A glutamate projecting from a helix, next to an isoleucine and an alanine, offered a negative charge beside a nonpolar patch on the target, a nitrogen regulatory protein of the P-II family.

Target sequence: MKKIEAIVLASREKNILDALRKLEIGGLTVIPGKGRGQGPRNVQPGPGRYIEKYNDVVIFYIVVEDSKVDEIVSAIIEASHTGNLGDGKIFISTIDDVIDITTKQKGEKCI

Starting antibody Fv: VH: QVQLVQSGAEVKKPGASVKVSCKASGYSFLVGRFNWMRQAPGQGLEWMGWIRPIFGDSTYADKFQGRVTFTLDTSISTAYMELSRLRSDDTAVYYCARKVFKISDAQVFYFIWGQGTLVTVSS VL: DVVMTQSPLSLPVTLGQPASISCRSSQSLQVGNGVNLIHWYLQKPGQSPQLLIYLGSNRASGVPDRFSGSGSGTDFTLKISRVEAEDVGVYYCMQNLGFIDTFGQGTKLEIK

Predicted complex (target, then binder):
């Protein structure tokens, strides 16, 4: 089992949701947040200090079987790509186990 | 393994239409664009456009706008290119090519190509 | 659309000599951390195109070290240090910066 965390600008949320609905994934959670990526800092000349700017982002939290990872990652990239700095990042990690709170069953069948 | 298998060669008269099929296997049909290119004898590759299965949208190169249509049949994992009002200068090998992504590969995206379909337009 | 312009379009080369192919884009292909979203393909006679160089300068698996890619921003070059008979074909640059991927016109390399 793999966990996919896609951190993207909030403006991309609708496109990614539309793409993912077609892929029959088991569970999908969207988490709003603030983030700062690579790019030029806003600097204001003068006696004061500059202020860093955080962007509105969303995190797509998805746990899937290994065989679906390429499909889902590809769909997220295709739905969110603009070629500009700050298009986002996708983090992929292994999940050891899953427990369904309602059924109390465990393992890959819960996702 | 990712594979694209195209329909066989066709001979057409000027003014007719041709529909080339491209059957995909070994990768999700819904993700990754289907690109269509052609190559006239002794010439370079000419991009005709693409269709995205997941959104169902297409982009056509200006030269082909109004003459070419891309369609999909998801039930048989097949993409189609139809070129109408054929002229003798449409004689070419037509390729479908698909952008794919595999995590196990070091690459971000790369093309897998069909074998090509020769379309000959002659009176 | 990003326009990719190759030169030369025809490149006759003596066996064993170097070759150089230029590609210019209508807008910068450079993105974060200095990466350039340009790739080079070779179509050998009777074959489908195959990847040579990705992300401006990285050789694809199995590509000999006589092939190298360089450049940044809008100007890119593919070099062959010593042309061999198997290098005959049409070379294409391709960009994938945005939604539309575009290819250059192609450079036909021939042994003269």
């Amino acid at each position: 089992m793999k966990k996919i965390e896609a951190i993207v600008l909030a403006s991309r949320e609708k496109n990614i949701l539309d793409a993912l609905r077609k892929l029959e994934i088991g569970g999908l959670t969207v988490i709003p947040g603030k983030g700062r990526g690579q790019g030029p800092r806003n600097v204001q000349p003068g006696p004061g200090r500059y202020i860093e700017k955080y962007n509105d982002v969303v995190i797509f939290y998805i746990v899937v079987e290994d065989s679906k990872v390429d499909e889902i990652v590809s769909a997220i990239i295709e739905a969110s790509h603009t070629g500009n700095l700050g298009d986002g990042k996708i983090f992929i990690s292994t999940i050891d186990d899953v427990i369904d709170i309602t059924t109390k069953q465990k393992g890959e069948k819960c996702i | 393994q990712v594979q694209l298998v195209q329909s066989g060669a066709e001979v057409k008269k000027p003014g007719a239409s041709v529909k080339v099929s491209c059957k995909a296997s070994g990768y999700s049909f819904l993700v990754g664009r289907f690109n269509w290119m052609r190559q006239a004898p002794g010439q370079g590759l000419e991009w005709m456009g693409w269709i995205r299965p997941i959104f169902g949208d297409s982009t056509y190169a200006d030269k082909f706008q109004g003459r070419v249509t891309f369609t999909l049949d998801t039930s048989i994992s097949t993409a189609y290119m139809e070129l109408s009002r054929l002229r003798s200068d449409d004689t070419a090998v037509y390729y479908c090519a698909r952008k794919v992504f595999k995590i196990s590969d070091a690459q971000v995206f790369y093309f897998i190509w069909g074998q090509g379909t020769l379309v000959t337009v002659s009176s | 659309d990003v326009v990719m312009t190759q030169s030369p379009l025809s490149l006759p080369v003596t066996l064993g000599q170097p070759a150089s192919i230029s590609c210019r884009s209508s807008q910068s292909l450079q993105v974060g951390n200095g990466v350039n979203l340009i790739h080079w393909y070779l179509q050998k006679p009777g074959q489908s195109p195959q990847l040579l160089i990705y992300l401006g300068s990285n050789r694809a698996s199995g590509v000999p070290d006589r092939f190298s890619g360089s450049g940044s921003g809008t100007d890119f070059t593919l070099k062959i240090s010593r042309v061999e008979a198997e290098d005959v074909g049409v070379y294409y640059c391709m960009q994938n910066l945005g939604f539309i991927d575009t290819f250059g016109q192609g450079t036909k390399l021939e042994i003269k």

Every complex described here was modeled, and every binding outcome was predicted from those models rather than measured. Numbering is sequential along each chain.

That glutamate, Glu78, began in a salt bridge with heavy-chain Arg33. Heavy-chain Ile54 lay against target Ala19, Lys22 and Leu23, while CDR-H3 covered target Val69, Val73, Ile77 and Ile92. Each variant was compared with its parent, the best design up to that point.

Heavy-chain V31A and F55L were predicted to boost binding greatly. In CDR-H1, Val31 had touched target Leu23, Glu71, Ser74 and Ala75; alanine kept only Glu71. In CDR-H2, Leu55 settled against target Asn15 and Ala79, which phenylalanine had merely grazed. Smaller side chains may have let the loops seat better. Both were kept.

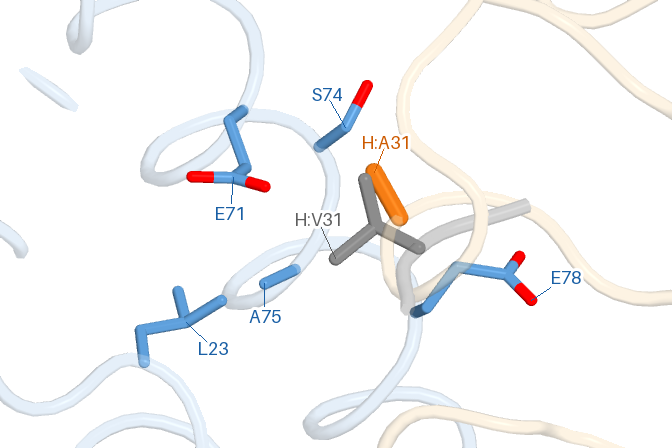
Heavy-chain V31A, old side chain gray and new orange, with target Leu23, Glu71, Ser74 and Ala75 in blue. In every panel, a dashed line is a polar contact in that particular model; the discussion ignores those that don't recur across predictions.

Heavy-chain Y27H, I54P and F109N were predicted to impair binding severely and were discarded. No reliable pose emerged. In the parent, Tyr27 hydrogen-bonded to target Ser74, the Ile54 backbone bonded to target Lys22, and Phe109 brushed target Ile77. Proline's rigid ring may have distorted CDR-H2.

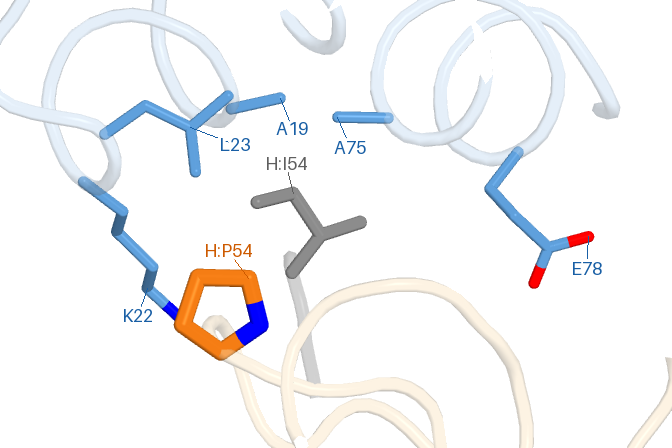
Heavy-chain I54P overlaid on the parent's pose, near target Ala19, Lys22 and Leu23.

With heavy-chain G32S, K102R and I103V, binding was predicted to improve. Arg102 rested on target Asp70, which lysine had scarcely reached, plausibly a favorable pairing of charges. Val103 retained the backbone hydrogen bond to target Asp70 and the contact with Ile92, while Ser32, like glycine, only skimmed the surface. This became the parent.

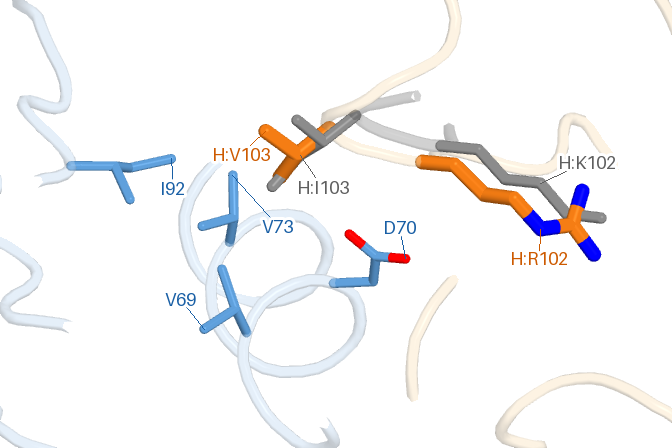
Heavy-chain I103V and K102R with target Val69, Asp70, Val73 and Ile92.

Heavy-chain S28F, R33Q and V103H were predicted to diminish binding sharply. Phe28 could not keep serine's hydrogen bond to target Glu71, and neutral Gln33 gave up the salt bridge to target Glu78. His103 added a hydrogen bond to target Asp70, apparently too little compensation. The parent stayed.

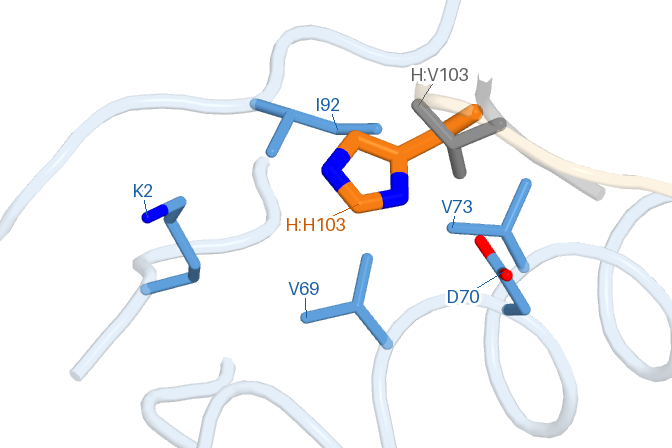
Heavy-chain V103H with target Val69, Asp70 and Ile92.

Combining heavy-chain R52F and F101Y with light-chain D101V was predicted to boost binding. Heavy-chain Tyr101 still lay against target Ser74 and Ile77 but also hydrogen-bonded to Glu78, as its added hydroxyl would allow. Phe52 exchanged arginine's hydrogen bonds to the target backbone for packing against Glu78 and Ala79. Light-chain position 101 made no lasting contact before or after. All three were carried forward.

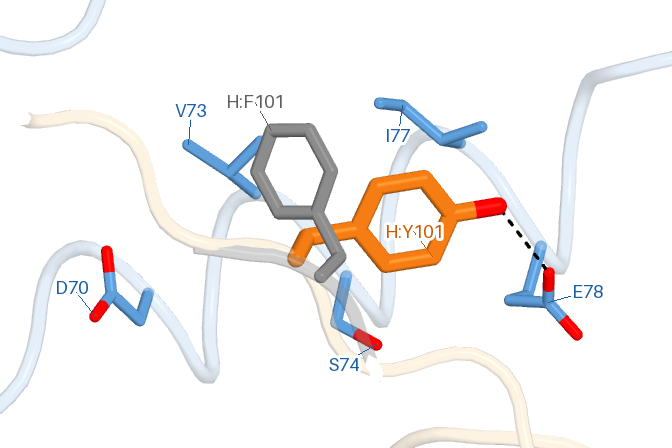
Heavy-chain F101Y with target Ser74, Ile77 and Glu78.

Heavy-chain I54Y and light-chain N33Q were predicted to impair binding greatly. Tyr54 reached target Asn15 and Asp18 but left Leu23, and heavy-chain Ala31 lost its packing, suggesting that the bulky ring displaced the neighboring loop. Light-chain Gln33 lacked asparagine's hydrogen bond to target Gln38. Neither was kept.

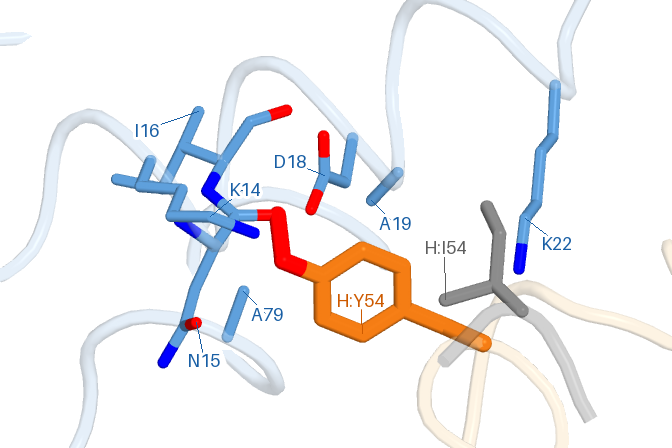
Heavy-chain I54Y with target Asn15, Asp18, Ala19 and Lys22.

A variant bearing heavy-chain Y27H, R33Q and V103M was predicted to diminish binding steeply and was dropped. It could not be placed with confidence. The replaced residues had supplied the hydrogen bond to target Ser74, the salt bridge to Glu78 and nonpolar contact with Val69, Val73 and Ile92, so several losses were possible.

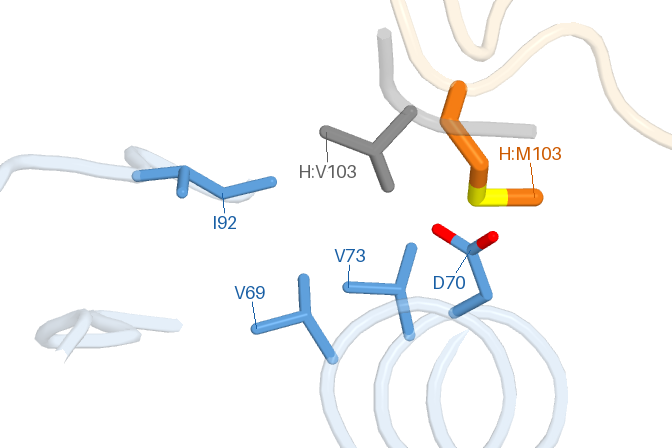
Heavy-chain V103M with target Val69, Val73 and Ile92.

Heavy-chain R33H, I54M and Y101D were predicted to impair binding severely, leaving the parent in place. The pose was uncertain, but Arg33 and Tyr101 had both engaged target Glu78. Removing a positive charge and adding a negative one there probably turned attraction into repulsion.

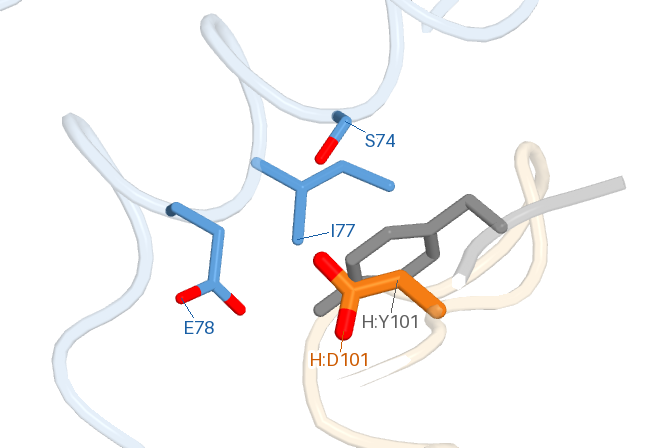
Heavy-chain Y101D overlaid on the parent's pose, near target Ser74, Ile77 and Glu78.

Heavy-chain L30I and K99A were predicted to leave binding essentially unchanged. Ile30 leaned on target Lys22 and Leu23, where leucine had only grazed Lys22, without evident benefit. Position 99 hardly reached target Glu78 with either side chain. The parent was retained.

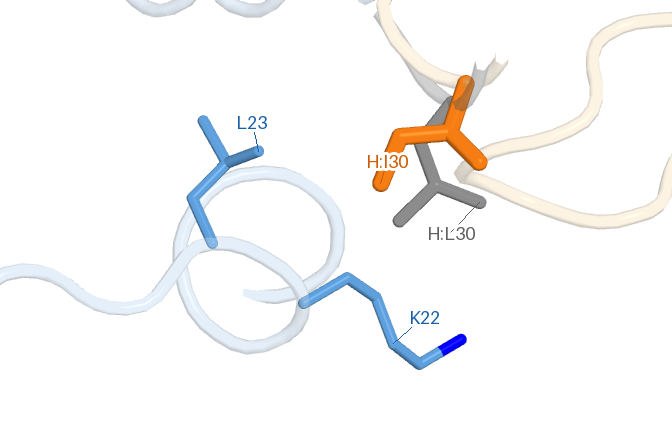
Heavy-chain L30I with target Lys22 and Leu23.

Together, heavy-chain I54V, Y101H and V103H were predicted to diminish binding greatly and were set aside. No dependable pose was found. Shortening Ile54 may have loosened its fit against target Ala19 and Leu23, while polar histidines may have poorly suited the nonpolar surface that Tyr101 and Val103 had covered.

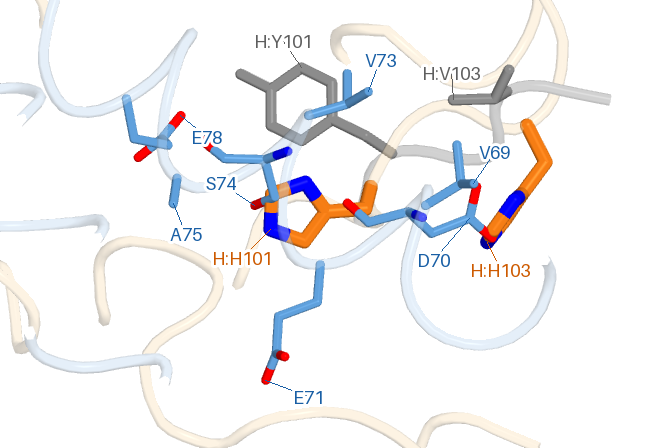
Heavy-chain Y101H and V103H overlaid on the parent's pose, near target Val69, Val73, Ser74 and Glu78.

Heavy-chain R33Q and Y101F, with light-chain N33W, were predicted to impair binding sharply. At target Glu78, Gln33 offered a hydrogen bond in place of the salt bridge, and Phe101 lost tyrosine's bond. Light-chain Trp33 no longer held target Gln38. Heavy-chain Lys99 formed a new salt bridge to target Glu78, seemingly not enough, and the parent stood.

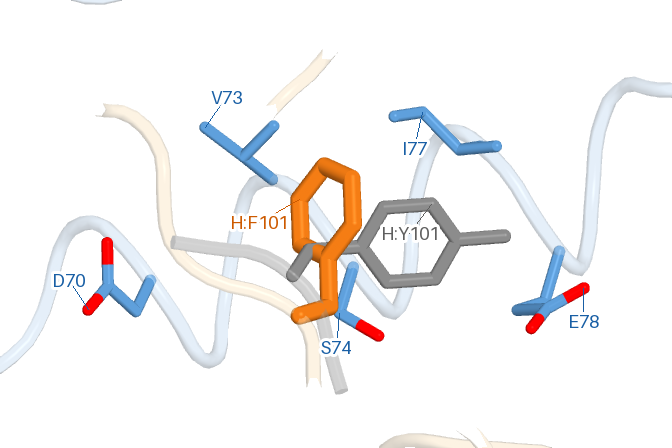
Heavy-chain Y101F with target Val73, Ile77 and Glu78.

With heavy-chain Y27F and R102W, binding was predicted to diminish greatly. Lacking the hydroxyl, Phe27 lost hold of target Ser74. Trp102 gave up arginine's light contact with target Asp70, and the neighboring Val103 lost its backbone bond to that residue. Either change could have been responsible, and neither was kept.

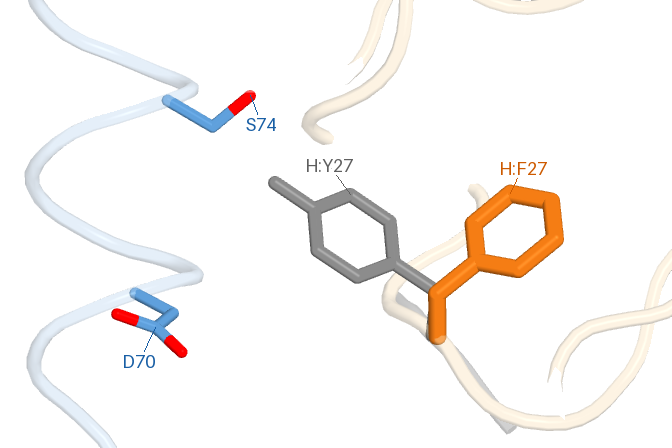
Heavy-chain Y27F with target Asp70 and Ser74.

Heavy-chain A31R, I54L and L55N were predicted to impair binding severely and were rejected. Without a trustworthy pose, the cause remained open. Arginine may have crowded alanine's place against target Glu71 and Ala75, while the CDR-H2 substitutions altered the shape and polarity presented to target Ala19.

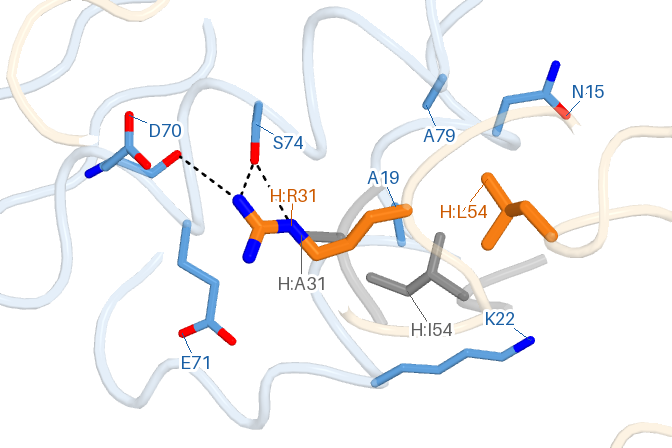
Heavy-chain A31R and I54L with target Ala19, Lys22, Glu71 and Ser74.

Heavy-chain A31V and R102T, with light-chain G98N, were predicted to diminish binding. Val31 regained target Leu23, and light-chain Asn98 pressed on target Thr82, which glycine had only brushed. Thr102 stayed marginally near target Asp70 but lacked arginine's charge. The contacts did not clearly explain the decline, and the parent remained.

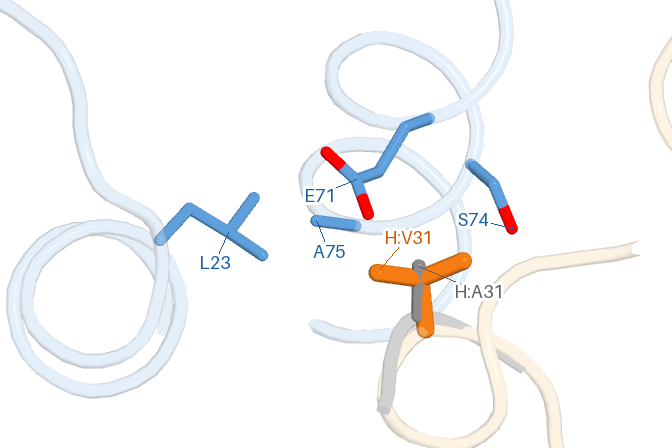
Heavy-chain A31V with target Leu23, Glu71, Ser74 and Ala75.

The best design overall carried heavy-chain V31A, G32S, R52F, F55L, F101Y, K102R and I103V, plus light-chain D101V. Its interface was modeled confidently, and it was predicted to bind far better than the start.

Final sequence: VH: QVQLVQSGAEVKKPGASVKVSCKASGYSFLASRFNWMRQAPGQGLEWMGWIFPILGDSTYADKFQGRVTFTLDTSISTAYMELSRLRSDDTAVYYCARKVYRVSDAQVFYFIWGQGTLVTVSS VL: DVVMTQSPLSLPVTLGQPASISCRSSQSLQVGNGVNLIHWYLQKPGQSPQLLIYLGSNRASGVPDRFSGSGSGTDFTLKISRVEAEDVGVYYCMQNLGFIVTFGQGTKLEIK

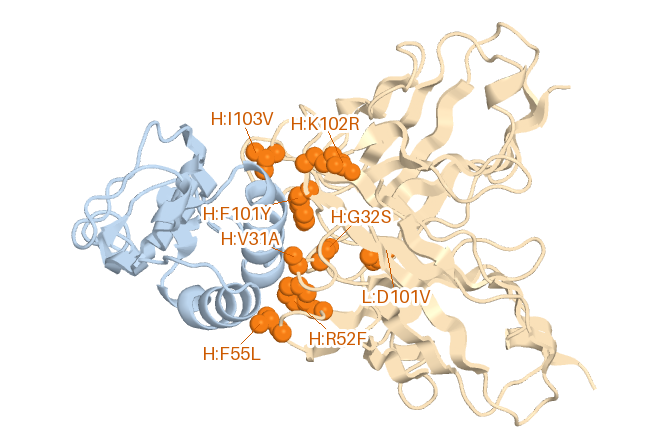
The final complex, target pale blue and binder pale orange, with substituted side chains as orange spheres.

The predictions favored surrounding target Glu78 with a positive charge from heavy-chain Arg33, a hydrogen bond from heavy-chain Tyr101, and aromatic packing from heavy-chain Phe52 and light-chain Phe99. They also favored keeping hydrogen-bonding side chains at heavy-chain Tyr27 and Ser28 and light-chain Asn33, facing target Ser74, Glu71 and Gln38, respectively.

Elsewhere on the heavy chain, modest aliphatic residues fared best: alanine at 31 against target Ala75, isoleucine at 54 and leucine at 55 around target Ala19, and valine at 103 against target Val69, Val73 and Ile92, with Arg102 alongside near target Asp70. Because substitutions always came in groups, each preference remained an inference. On that basis, the predictions argued against enlarging heavy-chain Ala31, replacing Ile54, neutralizing Arg33, stripping the interface tyrosines of their hydroxyls, or placing an acidic side chain opposite target Glu78.